# Fitting a minibinder to a bacterial GIY-YIG domain

How do you cover a greasy patch that is ringed with charges? That is the problem posed by our target, a GIY-YIG domain-containing protein from Bacillaceae. Its helices present leucine, isoleucine and methionine right beside lysines and acids, which are costly to bury without a partner.

Here is the target: MINKIEALLKEKGYAFDPESWNSINMPYTKTANNPASLDFIQNQLGTTAGIYLFKSANDEILYIGKGAPLFKRIKSHYNKLSIENTRSKRIQYFQSMEQKHPTIFWIEINDQADRELVEHMLAYTLKPLYKKHLFI

And here is our starting minibinder, 64 residues long: MSDEERVQKGVDEMEWLIKFRKATKNVPGMKKVIDRQMKRLFKEYAGYPKFKKLAKELLKELKQ

This is the structural model for those sequences.
């Protein structure tokens, strides 16, 4: 039951609803892949570890990930927007997310074990469009 | 922190993992992730035989 899962997560201080998470105040665009924009994002995230997700303007969950630190993973996603003529389906997907005008939401989870549990649970419950092999 | 408090903290975490495993029984792959976390707890608390005894008792009750 989702209510039991939510209560157990709240016992550890983790919000279940991503809408209550922090958001990055920087558009997910190719032009935002520049030193000033990335410095702005780094100042928001610092060395924080946790879970993040991309949510489209139409409320679609596009991708869920984790990072320690989060900034390293977020920077990598912005860098992918500037790669030209890629044949990688993964990179093509992250480039395609730009047209959906996503917002990046994140939550701090310092414990590595808790990040694994929360990422796995959220992938099952939120069903992001990008499918990972988290269930194998 | 005293040894008793440290052991109790580990036991509380084990109990939480047991509750989470029950709540997520229908989530594919979650059992494997939780079992890995339980193994990490046993490794972390290997220096506390009382933890091992209490955690094993909790796991026996889970099977019921």
């Amino acid at each position: 039951m989702i209510n039991k899962i939510e209560a157990l997560l709240k016992e550890k201080g983790y919000a279940f609803d991503p809408e209550s998470w922090n958001s990055i105040n920087m558009p997910y665009t190719k032009t935002a892949n520049n030193p000033a924009s990335l410095d702005f994002i780094q100042n928001q995230l610092g060395t924080t570890a946790g879970i993040y997700l991309f949510k489209s303007a139409n409320d679609e969950i596009l991708y869920i990930g984790k990072g320690a630190p989060l900034f390293k993973r977020i920077k990598s996603h912005y860098n992918k927007l500037s790669i030209e003529n890629t044949r990688s389906k993964r990179i093509q997907y992250f480039q395609s997310m730009e047209q959906k005008h996503p917002t990046i939401f994140w939550i701090e989870i310092n414990d590595q074990a808790d990040r694994e549990l929360v990422e796995h649970m959220l992938a099952y419950t939120l069903k992001p469009l990008y499918k990972k092999h988290l269930f194998i | 922190m005293s040894d008793e408090e440290r052991v109790q903290k580990g036991v509380d975490e084990m109990e939480w993992l047991i509750k989470f495993r029950k709540a997520t029984k229908n989530v594919p792959g979650m059992k494997k992730v939780i079992d890995r976390q339980m193994k990490r707890l046993f490794k972390e608390y290997a220096g506390y035989p009382k933890f091992k005894k209490l955690a094993k008792e909790l796991l026996k009750e889970l099977k019921q």

Every structure and outcome we discuss is computed rather than measured.

The binder's first helix lays Trp16 and Phe20 around the target's Leu8. A loop passes the target's Tyr124, and the second helix runs along its Glu116, Leu117 and His120. We compare each mutant with the baseline, the best design so far.

## M30Q

Carrying M30Q, the binder is predicted to attach less firmly. Met30, in the second helix, rests against the target's His120 and Met121. With glutamine we get no reliable placement of the binder, perhaps because an amide is too polar for this spot. Met30 stays.

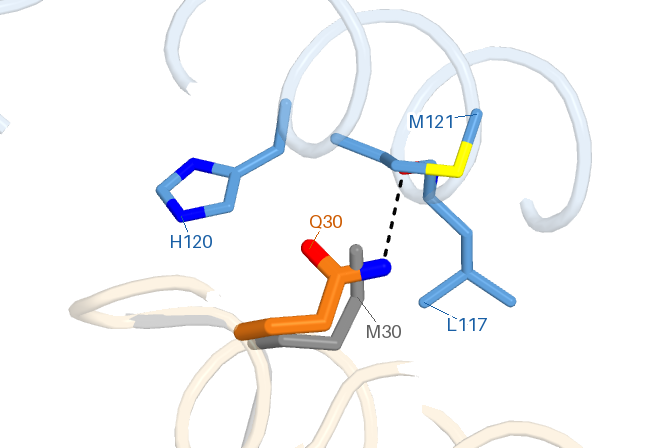
M30Q beside target Leu117, His120 and Met121, with the old side chain gray, the new one orange and target residues blue. The close-ups each come from a single predicted structure, whose polar contacts are dashed; the text follows the consensus of the predictions, so the two can differ.

## Q37Y

The binder bearing Q37Y is predicted to stick better than the baseline. Gln37, in the second helix, hydrogen-bonds to the target's Glu116 and Ala113 backbone. Tyrosine bonds instead to the target's Lys12 and Asp114, while still lying against Ala113 and Leu117. A ring with a polar tip seems suited to this boundary between grease and charge.

Elsewhere, binder Phe20 and Val27 reach target Met121, and binder Arg40, initially paired with target Glu116, now pairs with Asp111. This mutant becomes the baseline.

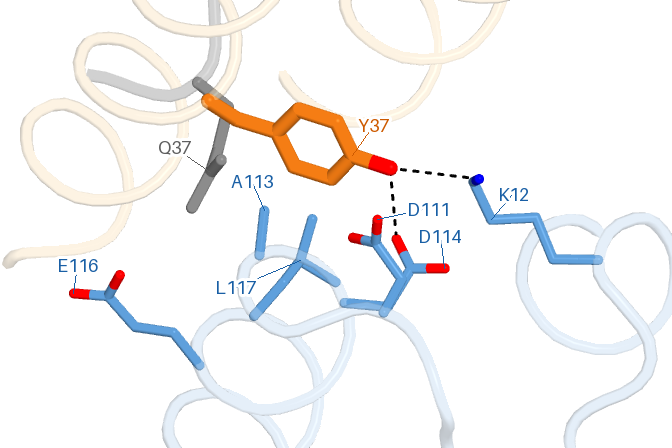
Q37Y among target Lys12, Ala113, Asp114, Glu116 and Leu117.

## T24I+Y37W

For T24I+Y37W, we'd expect much weaker binding than the baseline's. Thr24, in the first helix, touches target Ile5, but the mutant's docking is too uncertain to give new contacts. Tryptophan is bulkier than tyrosine and lacks its hydroxyl, though either swap could be responsible. We keep neither.

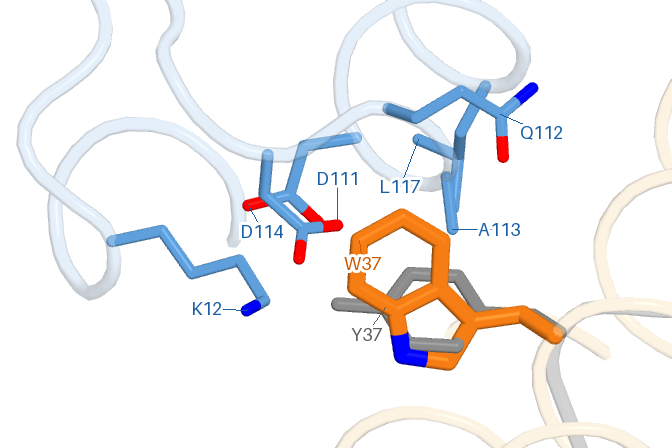
Y37W, laid onto the baseline's pose, near target Lys12, Asp114 and Leu117.

## K19R

With K19R, the modelled binder attaches about as firmly as before. Arginine preserves this first-helix position's contact with target Leu8 and adds a salt bridge to Glu11. Competition from water may leave that bridge worth little. Lys19 stays.

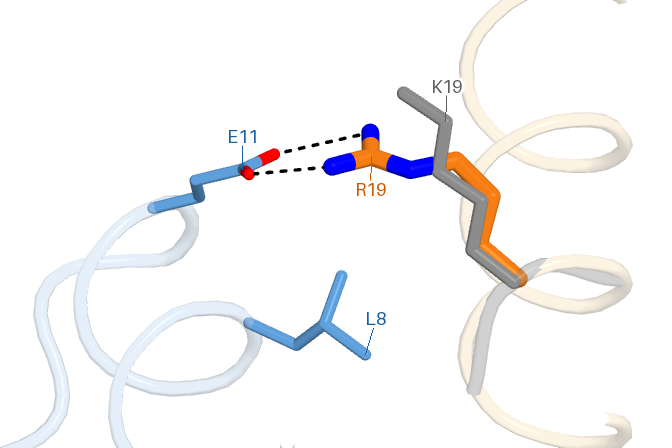
K19R beside target Leu8 and Glu11.

## F20K

The F20K mutant is predicted to stick far worse than the baseline. Phe20 nestles among the target's Ile5, Leu8, Leu9, Leu117 and Met121. Lysine yields no convincing complex, plausibly because it brings a charge into that nonpolar cluster. We keep the ring.

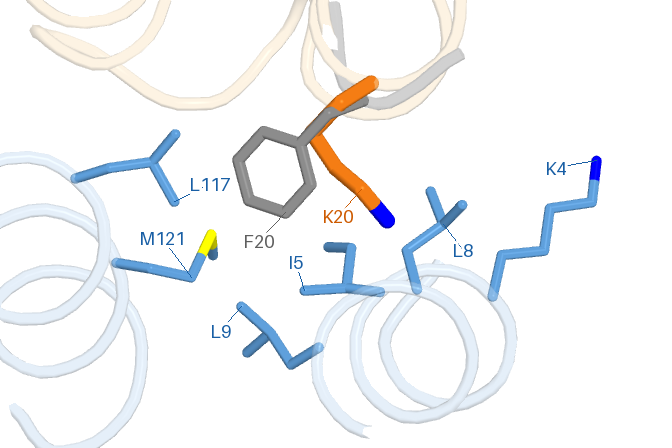
F20K, laid onto the baseline's pose, among target Ile5, Leu8, Leu9, Leu117 and Met121.

## F20T+Y37L

For F20T+Y37L, we'd expect binding to be far weaker. Threonine reaches only Leu8 and Met121 of that target cluster. Leucine still touches the target's Ala113 and Leu117 but cannot make tyrosine's hydrogen bonds. The binder's Arg40 also loses its salt bridge, and new contacts from its Trp16 and Lys19 apparently cannot compensate. We can't divide the blame, and both swaps go.

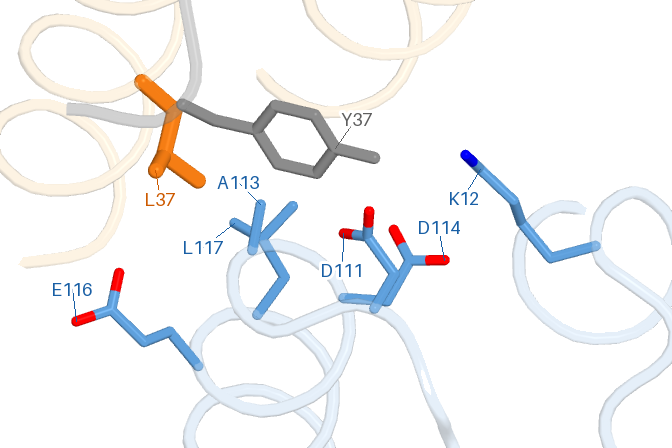
Y37L near target Lys12, Ala113, Asp114 and Leu117.

## R36H+Y37R

Carrying R36H+Y37R, the binder is predicted to attach much less firmly. Arg36, in the second helix, forms a salt bridge with target Glu116, whereas histidine finds no lasting partner. The new Arg37 pairs with target Asp114 but sits near the target's positive Lys12. Lost attraction and added repulsion may both contribute, and the baseline stands.

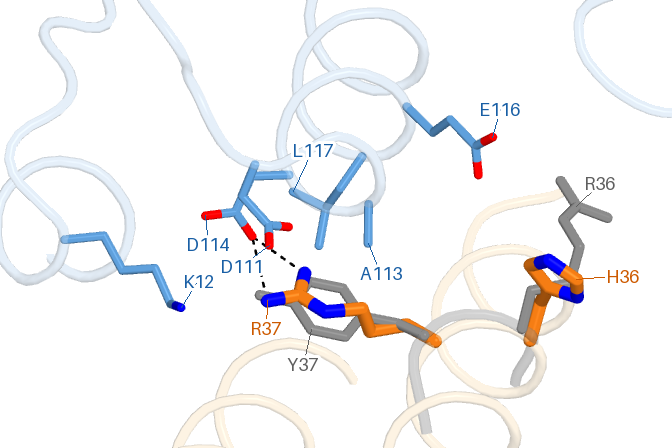
R36H+Y37R facing target Lys12, Asp114 and Glu116.

## R36Y

The binder bearing R36Y sticks far worse in the prediction, and its placement becomes uncertain. Neutral tyrosine cannot replace the salt bridge to target Glu116, which suggests that positive charge matters here. Arg36 stays.

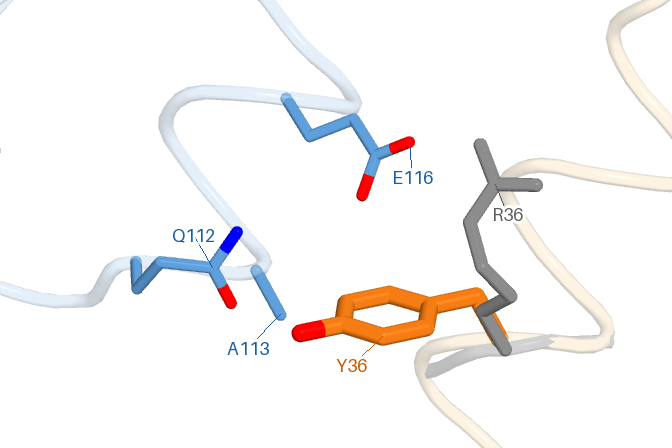
R36Y, laid onto the baseline's pose, beside target Gln112, Ala113 and Glu116.

## R40V

For R40V, we'd expect weaker binding than the baseline's. One turn further along the second helix, Arg40 pairs with target Asp111. Valine, short and uncharged, makes no consistent contact, so the missing bridge is the likely cost. We keep arginine.

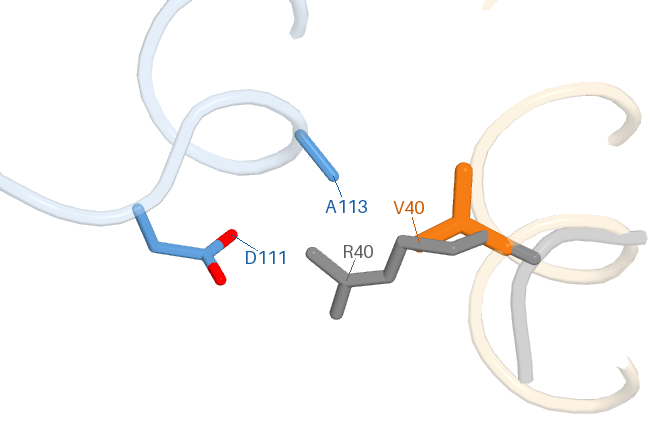
R40V near target Asp111 and Ala113.

## K19R+R40K

With K19R+R40K, the modelled binder attaches far less firmly. Arg19 again pairs with target Glu11, but Lys40 fails to hold target Asp111. Binder Tyr37 also trades its hydrogen bond to target Lys12 for one to Glu116. Since K19R alone changes little, suspicion falls on R40K or the combination: lysine has arginine's charge but less reach. We drop both.

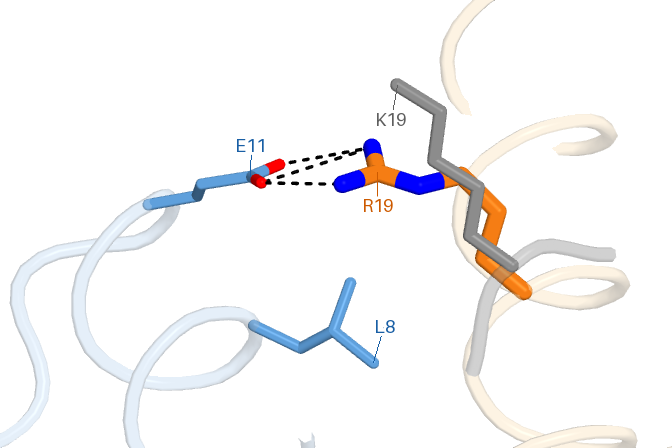
The K19R swap of this pair, with target Leu8 and Glu11.

## Y37N

The Y37N mutant is predicted to stick much worse than the baseline. Asparagine touches only target Ala113. Both of tyrosine's hydrogen bonds vanish, as does binder Arg40's salt bridge. A polar group seems of little use here without the length to deliver it. Tyr37 stays.

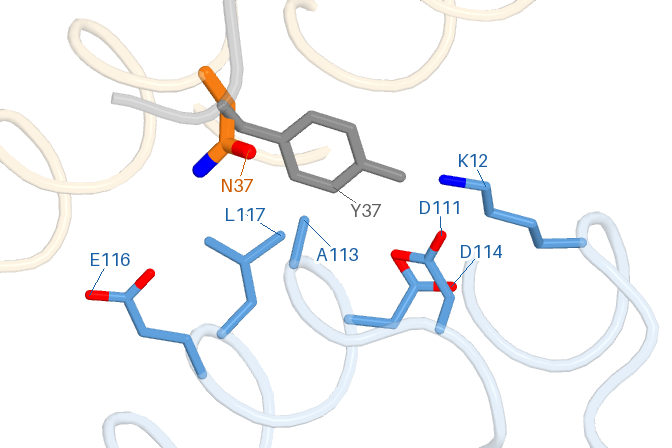
Y37N among target Lys12, Asp111, Ala113 and Asp114.

## Y37M+R40H

For Y37M+R40H, we'd expect far weaker binding. No trustworthy arrangement emerges, so we can only reason from chemistry. Methionine has no hydroxyl for the target's Lys12 and Asp114, and mostly neutral histidine is a poor partner for its Asp111. Neither swap goes forward.

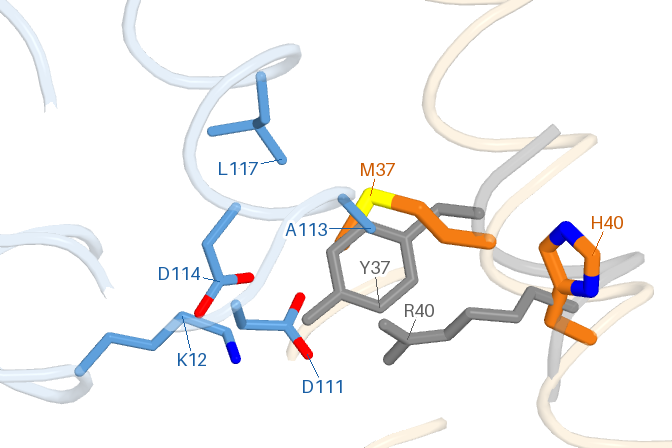
Y37M+R40H near target Lys12, Asp111 and Asp114.

## A23L+R36K

Carrying A23L+R36K, the binder is predicted to attach with roughly equal firmness. In the first helix, Ala23 touches target Lys4, and leucine extends that contact to Ile5 and Leu8. Lys36 preserves the bridge to target Glu116. Both swaps look tolerated, although opposing effects could cancel. The baseline is unchanged.

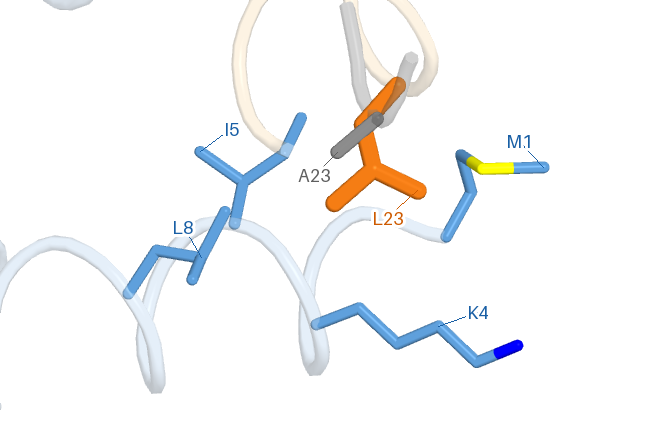
A23L beside target Met1, Lys4, Ile5 and Leu8.

## V33S

The binder bearing V33S is expected to stick far worse. Val33, in the second helix, sits against the target's Glu116, Leu117 and His120. Serine gives no dependable complex, probably because it is too small and polar to cover that surface. We discard it.

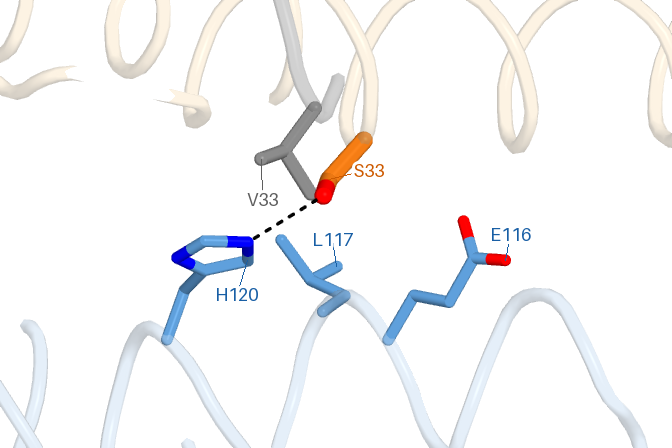
V33S facing target Glu116, Leu117 and His120.

## M30V+V33I

For M30V+V33I, we'd expect stronger binding than the baseline's. Where Met30 leans on the target's His120 and Met121, valine only grazes them and Leu117. Ile33 keeps Val33's three partners with one more carbon. Binder Thr24, Val27 and Ile34 gain contacts with target Met121, Met1 and Leu117 respectively, while binder Pro28 leaves target Phe135.

Shrinking one side chain and enlarging its neighbour may let the binder settle more snugly, but we can't credit either swap alone. Together they give our new baseline.

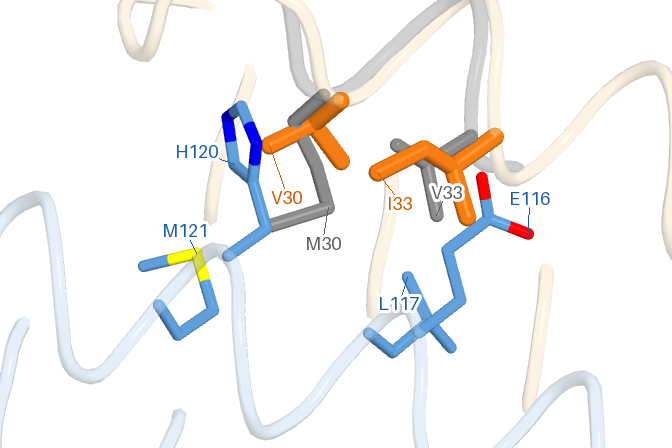
M30V+V33I against target Glu116, Leu117, His120 and Met121.

## A23M+T24W

With A23M+T24W, the modelled binder attaches less firmly. Met23 loses alanine's contact with target Lys4. Trp24 touches the target's Lys4 and Met121, where threonine touches Ile5 and Met121. Binder Trp16 also loses its hydrogen bond to the backbone of target Leu8, so the added bulk may be displacing the first helix. We keep neither swap.

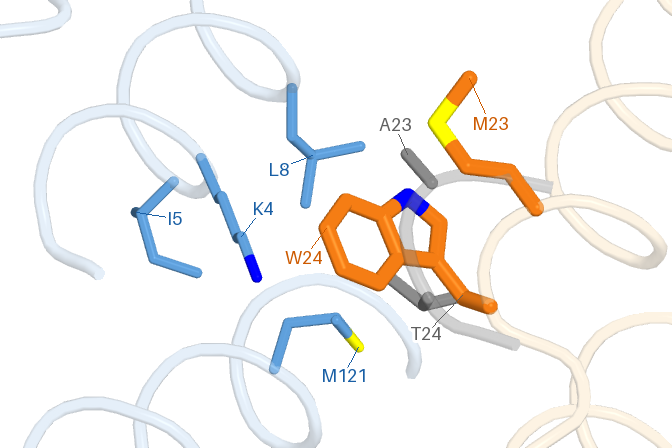
A23M+T24W near target Lys4, Ile5, Leu8 and Met121.

## G29S+I33N

The G29S+I33N mutant is predicted to stick far worse than the baseline. In the binder's loop, Gly29 just brushes target His120, while serine hydrogen-bonds to the backbone of target Leu134. Asn33, however, only skims isoleucine's three partners. The echo of V33S points to lost nonpolar packing, though G29S may contribute. Both swaps go.

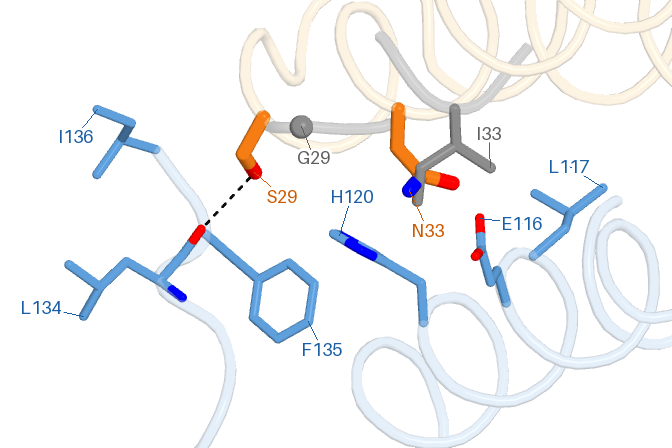
G29S+I33N with target Glu116, Leu117, His120 and Leu134.

## What this target wants

The best design carries M30V+V33I+Q37Y. Its interface is modelled with confidence, and it is predicted to bind far better than the starting design.

Here is its sequence: MSDEERVQKGVDEMEWLIKFRKATKNVPGVKKIIDRYMKRLFKEYAGYPKFKKLAKELLKELKQ

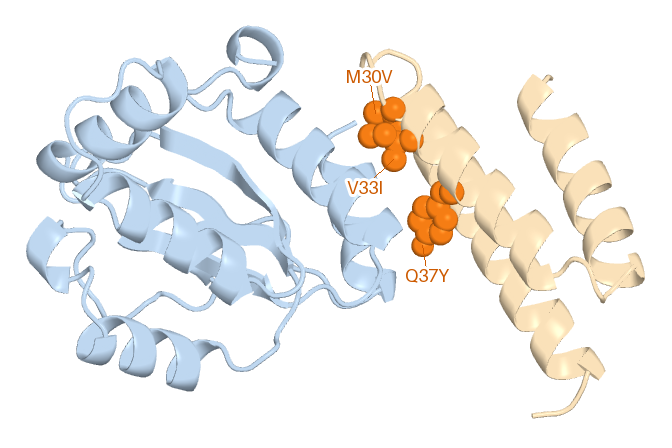
The final complex, with the target pale blue, the binder pale orange and the M30V, V33I and Q37Y side chains as orange spheres.

The predictions favor a nonpolar centre. The binder's Trp16 and Phe20 cover the target's Leu8, Leu9 and Leu117, and its Ile33, accompanied by the smaller Val30, lies against target Leu117 and His120. At binder position 37 they favor tyrosine, which combines packing with hydrogen bonds to target Lys12 and Asp114.

Along the acidic edge they favor positive side chains that reach their partners: arginine, or perhaps lysine, at binder position 36 for target Glu116, and arginine at 40 for target Asp111.

They argue against polar swaps at binder positions 20, 30 and 33, against removing those positive charges, and against enlarging 23 and 24 together. And an extra contact at the rim, as at binder position 19, need not improve predicted binding at all.